# Editing a minibinder against a glutaredoxin family protein

The target was a glutaredoxin family protein from Actinomycetes.

Target sequence: MANDEIEFYWRPGCPFCMMLEAQLDATNLPVRKINIWETDGAADRVKAAADGNETVPTVFVGERSLVNPSMTELMDAVRAEAPQLLDN

Starting binder: SKYKSRAAFFRELKRRRKEIVRAVTAEMIKEFPGKRKEVKRYVRLSGENFEAVVKNGRPHKILEALKVPGLEEWQALAFKMQAKGFLEVLAQ

Predicted complex (target, then binder):
Amino acid sequence: MANDEIEFYWRPGCPFCMMLEAQLDATNLPVRKINIWETDGAADRVKAAADGNETVPTVFVGERSLVNPSMTELMDAVRAEAPQLLDN
Amino acid sequence: SKYKSRAAFFRELKRRRKEIVRAVTAEMIKEFPGKRKEVKRYVRLSGENFEAVVKNGRPHKILEALKVPGLEEWQALAFKMQAKGFLEVLAQ
Repeated sequence: MANDEIEFYWRPGCPFCMMLEAQLDATNLPVRKINIWETDGAADRVKAAADGNETVPTVFVGERSLVNPSMTELMDAVRAEAPQLLDN
Repeated sequence: SKYKSRAAFFRELKRRRKEIVRAVTAEMIKEFPGKRKEVKRYVRLSGENFEAVVKNGRPHKILEALKVPGLEEWQALAFKMQAKGFLEVLAQ
């Protein structure tokens, strides 16, 4: 399981997305940002993680999905699932 | 809380989300009659966000999100109206 970046799913006009994006931009974490309105299948992947709702922000770390996480939850998931993304 | 279980609370929360979405959408269409489709989509998606925040036990994020700049005027108004509705649900 090689996961060399965090996947950040977002949409325009979403304050929760804007909040998490700003926090991620303040780190050195490698992040792939996916606008669910512009990428085929992205909204469906979010719905599968979010109980059928198109709830963003949704973050994938390795095989784990996090729906509207706090930065603390996100960092905990990185430490557990993909610690190689952090500086040692 | 007046709810007997998490499942009962989540059922009521979903019912209240749909009610809030319908009411805010109706009010927004009156204020912005040329934006019916955009309003309906935005309010539905934002309602799902608010439901998730409440289900996750982090309602303080609603207050934080209200402070985020950069929304268009109609988006900000719709978001604030929905936030009020969900905060009222939490006050029960």

All structures and outcomes below were computed rather than measured, with each design judged at its predicted interface.

1. The first edit changed binder glutamate 48 to glutamine. The glutamate lay against target Asn53 and hydrogen-bonded to the backbone of target Glu54. Judged against the starting binder, the predicted hold was firmer. Glutamine made the same contacts, so they did not explain the gain. This design became the parent, the best so far and the basis for further edits.

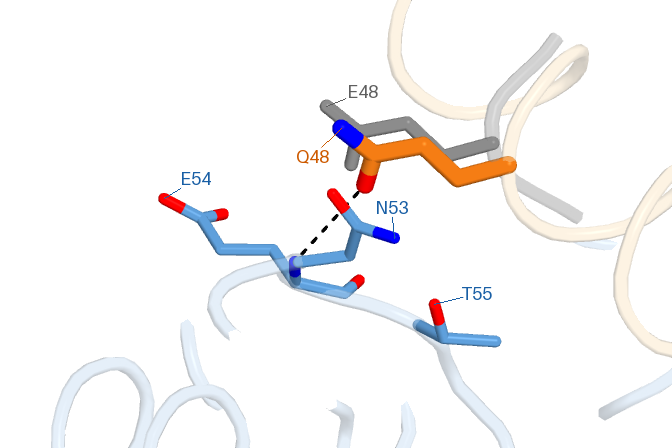
Glutamate 48 to glutamine beside target Asn53, Glu54 and Thr55, with the old side chain gray, the new one orange and target residues blue. Throughout, dashed lines are the polar contacts of just the one model drawn; the text goes by what most predictions agree on, which may be fewer bonds.

2. Next came asparagine 49 to aspartate and valine 53 to alanine. Both old residues touched target Phe16, and the asparagine hydrogen-bonded to the target's Arg11 and Val56 backbone. Predicted affinity came out ahead of the parent's. Asp49 formed a salt bridge with Arg11 and kept the backbone bond, while Ala53 still reached Phe16. The charge pairing plausibly helped, though neither edit was tested alone. Both were carried forward.

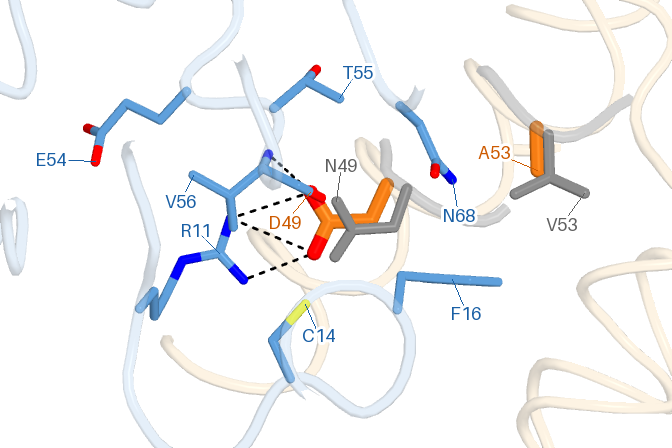
Asparagine 49 to aspartate and valine 53 to alanine, with target Arg11, Phe16 and Val56.

3. Glutamine 48 to serine was paired with leucine 71 to threonine. The glutamine contacted target Asn53 and Glu54, and the leucine, in a binder loop, covered target Gly13 and Pro15. Binding was predicted to deteriorate sharply. Ser48 traded its contacts for a hydrogen bond to target Thr55, and Thr71 only grazed the target. The shorter side chains may have lacked the necessary reach.

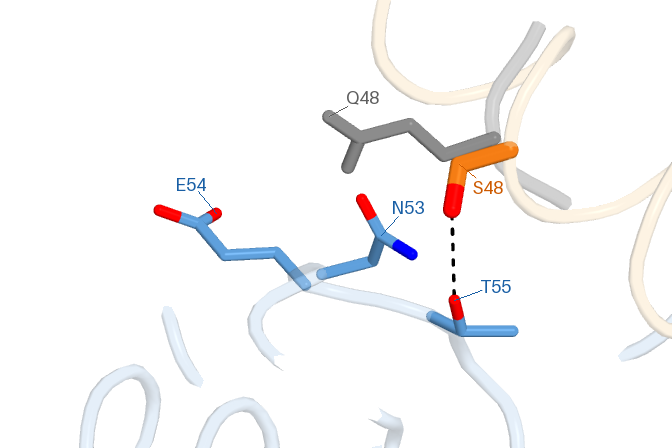
Glutamine 48 to serine, with target Asn53, Glu54 and Thr55.

4. This design combined leucine 45 to isoleucine with phenylalanine 79 to methionine. The leucine rested on target Arg11 and Glu54, the phenylalanine on target Pro15 and Phe16. The modelled hold was far looser than the parent's. Ile45 lost Glu54, Met79 lost Phe16, and binder Gln48 lost its hydrogen bond. Both replacements were still hydrophobic, suggesting that shape mattered at one or both sites.

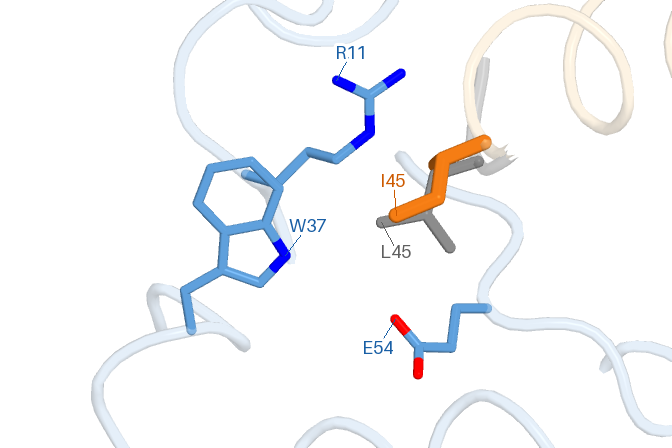
Leucine 45 to isoleucine, with target Arg11, Trp37 and Glu54.

5. Glutamine 48 to glutamate restored the starting residue where the binder met target Asn53 and Glu54. Computed affinity came out about even, and the parent stayed. The contacts were again unchanged, so glutamine's earlier advantage apparently depended on the surrounding sequence.

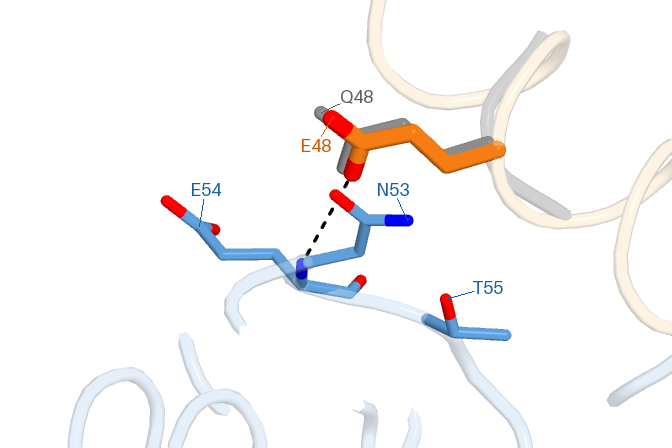
Glutamine 48 to glutamate, with target Asn53, Glu54 and Thr55.

6. Isoleucine 62 to tryptophan came with valine 68 to isoleucine. The old isoleucine brushed target Phe16, while the valine, in a loop, sat on target Pro15, Met18 and Met19. Predicted binding deteriorated greatly. Trp62 packed against Phe16, but Ile68 had no stable contact, and binder Lys61 lost its hydrogen bonds to target Asn68 and Pro69. The bulky tryptophan may have displaced its neighbours, though either edit could have been responsible.

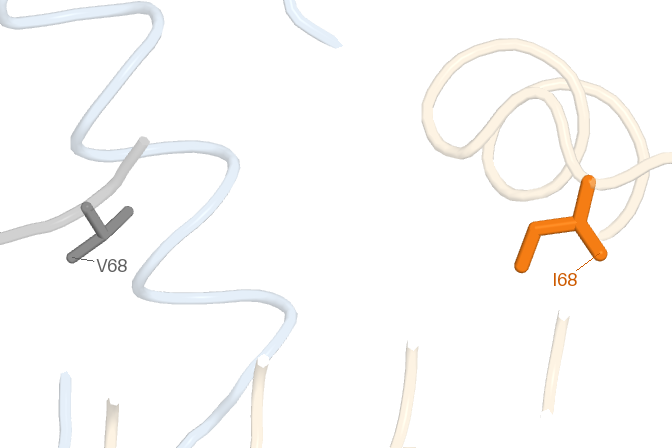
Valine 68 to isoleucine, with the old binder laid onto the new pose and no target residue near enough to draw.

7. Aspartate 49 to arginine and arginine 58 to leucine replaced the salt-bridge partners of target Arg11 and Glu73, respectively. The predicted hold was much looser. The binder could not be placed with confidence, leaving its new contacts unknown. A positive charge facing Arg11 was a plausible cause, but that edit was not isolated.

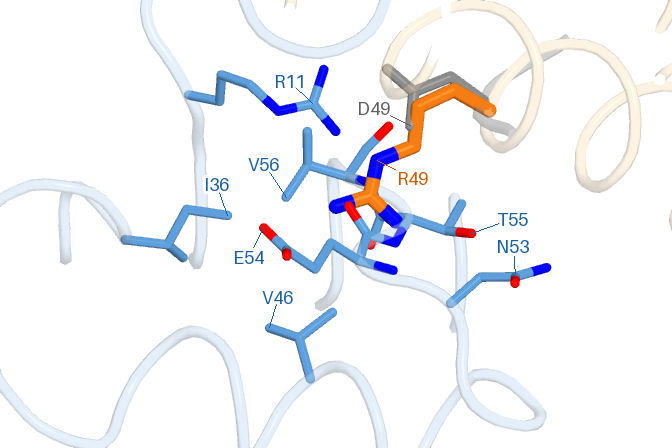
Aspartate 49 to arginine, laid onto the parent's pose near target Arg11, Glu54 and Val56.

8. Arginine 41 to phenylalanine altered a residue of the binder's second helix that leaned on target Trp37. Modelled affinity came out far behind. The new ring hardly met Trp37, and the binder shifted: its Tyr42 lost a hydrogen bond to target Gly13, and its Leu45 left target Arg11 and Glu54. A rigid ring perhaps fitted poorly where a flexible chain had lain.

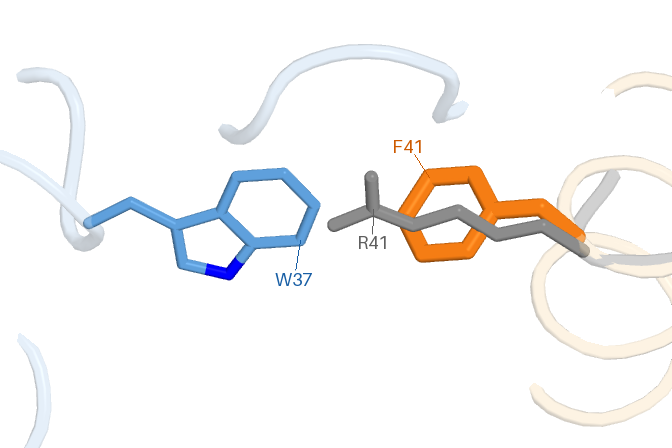
Arginine 41 to phenylalanine near target Trp37, with the old binder laid onto the new pose.

9. Arginine 41 to aspartate changed that same Trp37 contact, alongside alanine 52 to isoleucine, where the alanine skimmed target Thr55 and Val67. Binding was predicted to persist roughly unchanged, and the parent was kept. Asp41 made no lasting contact, while Ile52 settled against Thr55 and Val67. Either the arginine's contact was dispensable or the added packing offset its loss.

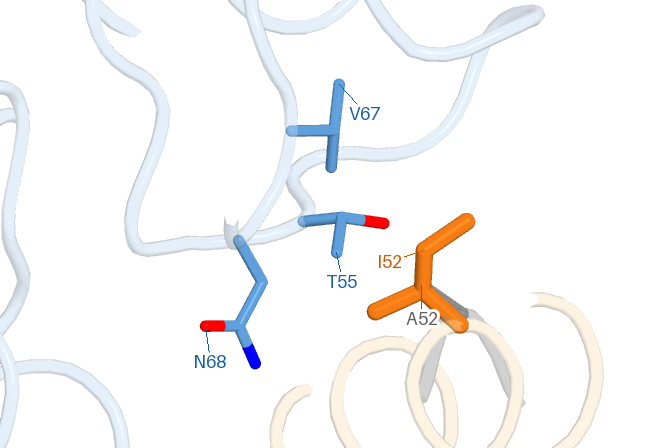
Alanine 52 to isoleucine, with target Thr55, Val67 and Asn68.

10. Tyrosine 42 to glutamine was joined by aspartate 49 to tryptophan. The tyrosine hydrogen-bonded to the backbone of target Gly13, and the aspartate engaged target Arg11, Phe16 and Val56. The computed hold was far looser, and no reliable pose emerged. Tryptophan may have been too large for the aspartate's site, although losing the tyrosine could also have hurt.

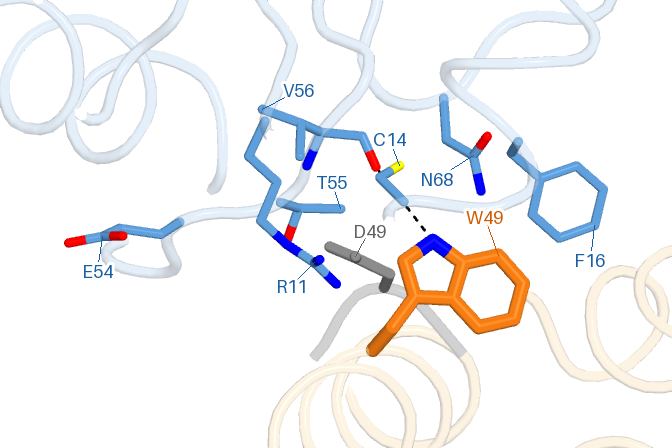
Aspartate 49 to tryptophan, with target Arg11, Phe16 and Val56.

11. The next edits were lysine 61 to methionine and leucine 90 to alanine. The lysine, on the third helix, touched target Phe16 and Met19 and hydrogen-bonded to target Asn68 and Pro69; the leucine had no regular target partner. Predicted affinity came out ahead. Met61 nestled against the target's Phe16, Met19, Pro69 and Ser70, while binder Asp49 and Asn56 gained hydrogen bonds to Asn68. Ala90 stayed off the interface. Methionine likely suited this largely nonpolar patch, though the edits were not separated. Both entered the new parent.

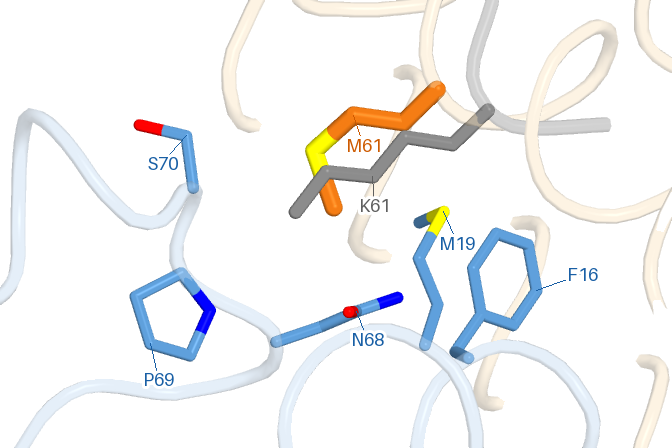
Lysine 61 to methionine, with target Phe16, Met19, Asn68, Pro69 and Ser70.

12. Lysine 55 to arginine and arginine 58 to serine changed residues that formed salt bridges with target Asp51 and Glu73, respectively. Predicted binding remained about the same, and neither edit was kept. Both bridges disappeared, while binder Met61 gained contact with target Asn68. These charge pairs may have contributed little, as is common when water competes for them.

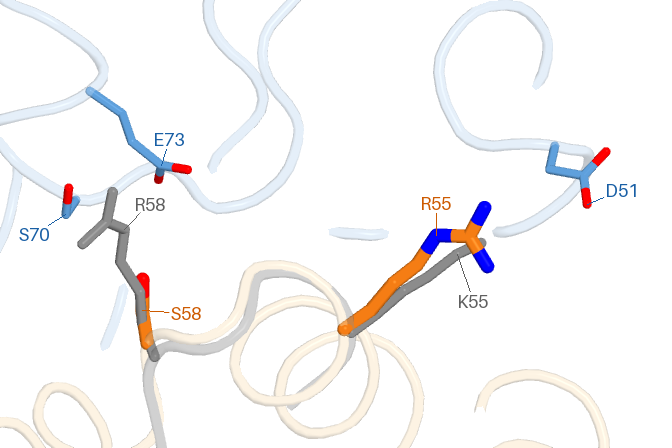
Lysine 55 to arginine and arginine 58 to serine, with target Asp51, Ser70 and Glu73.

13. Aspartate 49 to glutamate accompanied isoleucine 62 to leucine. Both old residues touched target Phe16, and the aspartate also bonded to the target's Arg11, Val56 and Asn68. The modelled hold was looser. Leu62 still met Phe16, and Glu49 kept the salt bridge but lost the hydrogen bond to the Val56 backbone. This suggested that length mattered as well as charge, though the leucine may have contributed.

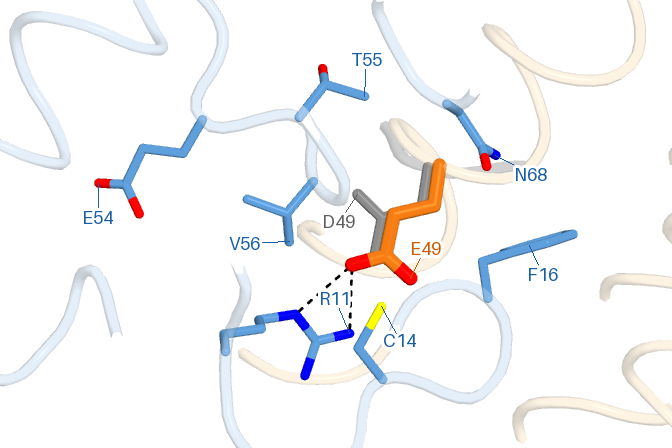
Aspartate 49 to glutamate, with target Arg11, Cys14, Phe16 and Val56.

14. Serine 46 to aspartate was combined with arginine 58 to serine. The old serine scarcely reached target Arg11, and the arginine contacted target Ser70 and Glu73. Expected affinity came out about even, leaving the parent in place. Asp46 formed a salt bridge with Arg11, but the Glu73 bridge was lost, as was binder Tyr42's hydrogen bond. Gains and losses may have cancelled.

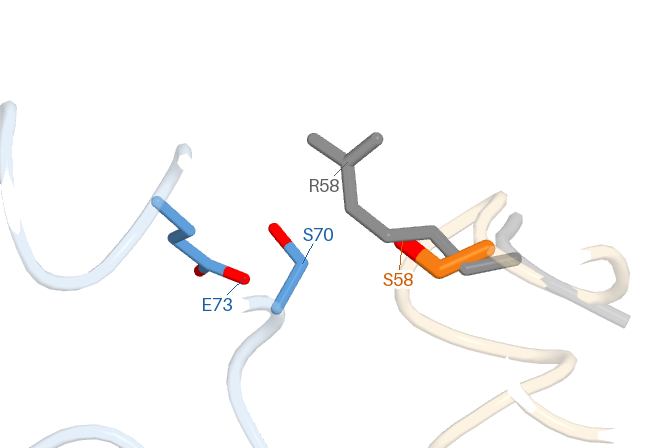
Arginine 58 to serine, with target Ser70 and Glu73.

15. Valine 68 to methionine lengthened a binder loop residue that rested on target Pro15 and Met18. Computed binding was essentially unchanged, so valine stayed. Methionine kept both contacts and added target Met19, but the cost of ordering a flexible side chain perhaps absorbed any benefit.

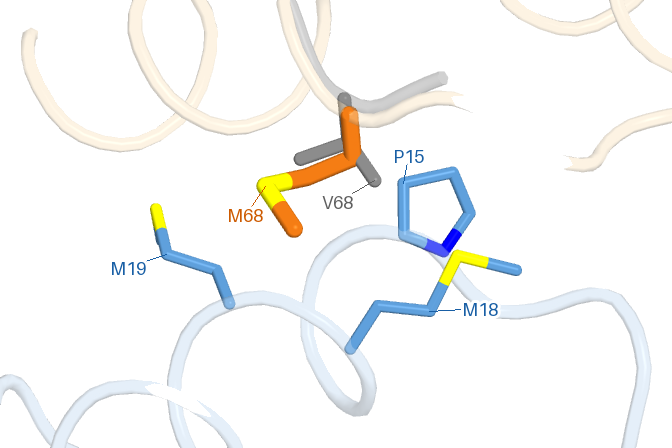
Valine 68 to methionine, with target Pro15, Met18 and Met19.

16. Arginine 58 to asparagine came with methionine 61 to leucine. The arginine paired with target Glu73, and the methionine lay on target Phe16, Met19, Pro69 and Ser70. The predicted hold was neither firmer nor looser, and the parent remained. Asn58 hydrogen-bonded to Glu73, and Leu61 kept the methionine's partners except Pro69, suggesting that another nonpolar chain could serve there.

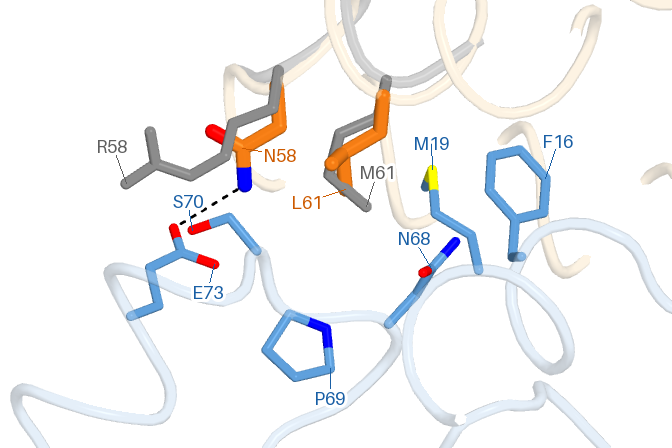
Arginine 58 to asparagine and methionine 61 to leucine, with target Phe16, Met19, Ser70 and Glu73.

17. Arginine 58 to asparagine was then made alone, at the loop position facing target Ser70 and Glu73. Predicted affinity came out about level, and the edit was not retained. A hydrogen bond again replaced the salt bridge, implying that this position did not need a charge.

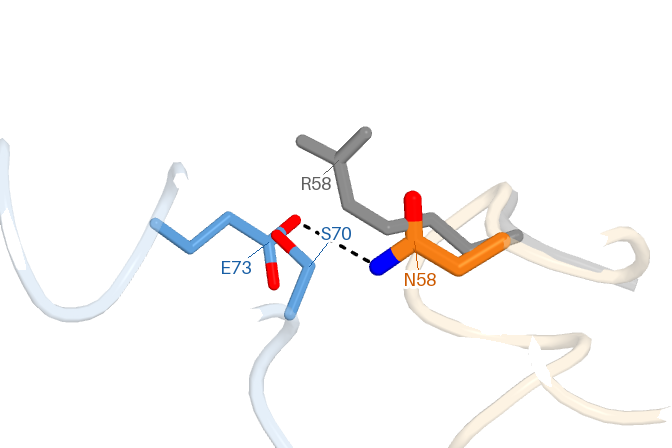
Arginine 58 to asparagine, with target Ser70 and Glu73.

Design 11 ranked best overall, with a confidently modelled interface and far better predicted binding than the start. It carried Gln48, Asp49, Ala53, Met61 and Ala90.

Final binder: SKYKSRAAFFRELKRRRKEIVRAVTAEMIKEFPGKRKEVKRYVRLSGQDFEAAVKNGRPHMILEALKVPGLEEWQALAFKMQAKGFLEVAAQ

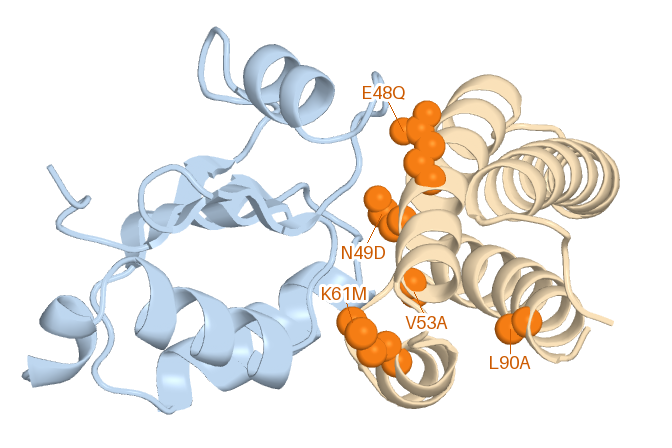
The final complex, with the target pale blue, the binder pale orange and side chains that differ from the start as orange spheres.

For this target, the predictions favored nonpolar cover over its Pro15, Phe16, Met18 and Met19. Binder Phe50, Ala53, Met61, Ile62, Ala65, Val68, Leu71 and Phe79 supplied most of it, with leucine tolerated at 61 and methionine at 68. Beside that patch, they favored aspartate at binder position 49, pairing with target Arg11 while hydrogen-bonding to the Val56 backbone. Binder Tyr42, Asn56 and glutamine or glutamate at 48 added bonds to the target's backbone, and Leu45 packed alongside. The salt bridges from binder positions 55 and 58 appeared optional.

The predictions disfavored phenylalanine at binder position 41. Designs also fared worse with larger residues at 49, shorter ones at 48 and 71, isoleucine at 45 with methionine at 79, or tryptophan at 62 with isoleucine at 68, although all of these came from paired edits whose separate effects remained unknown.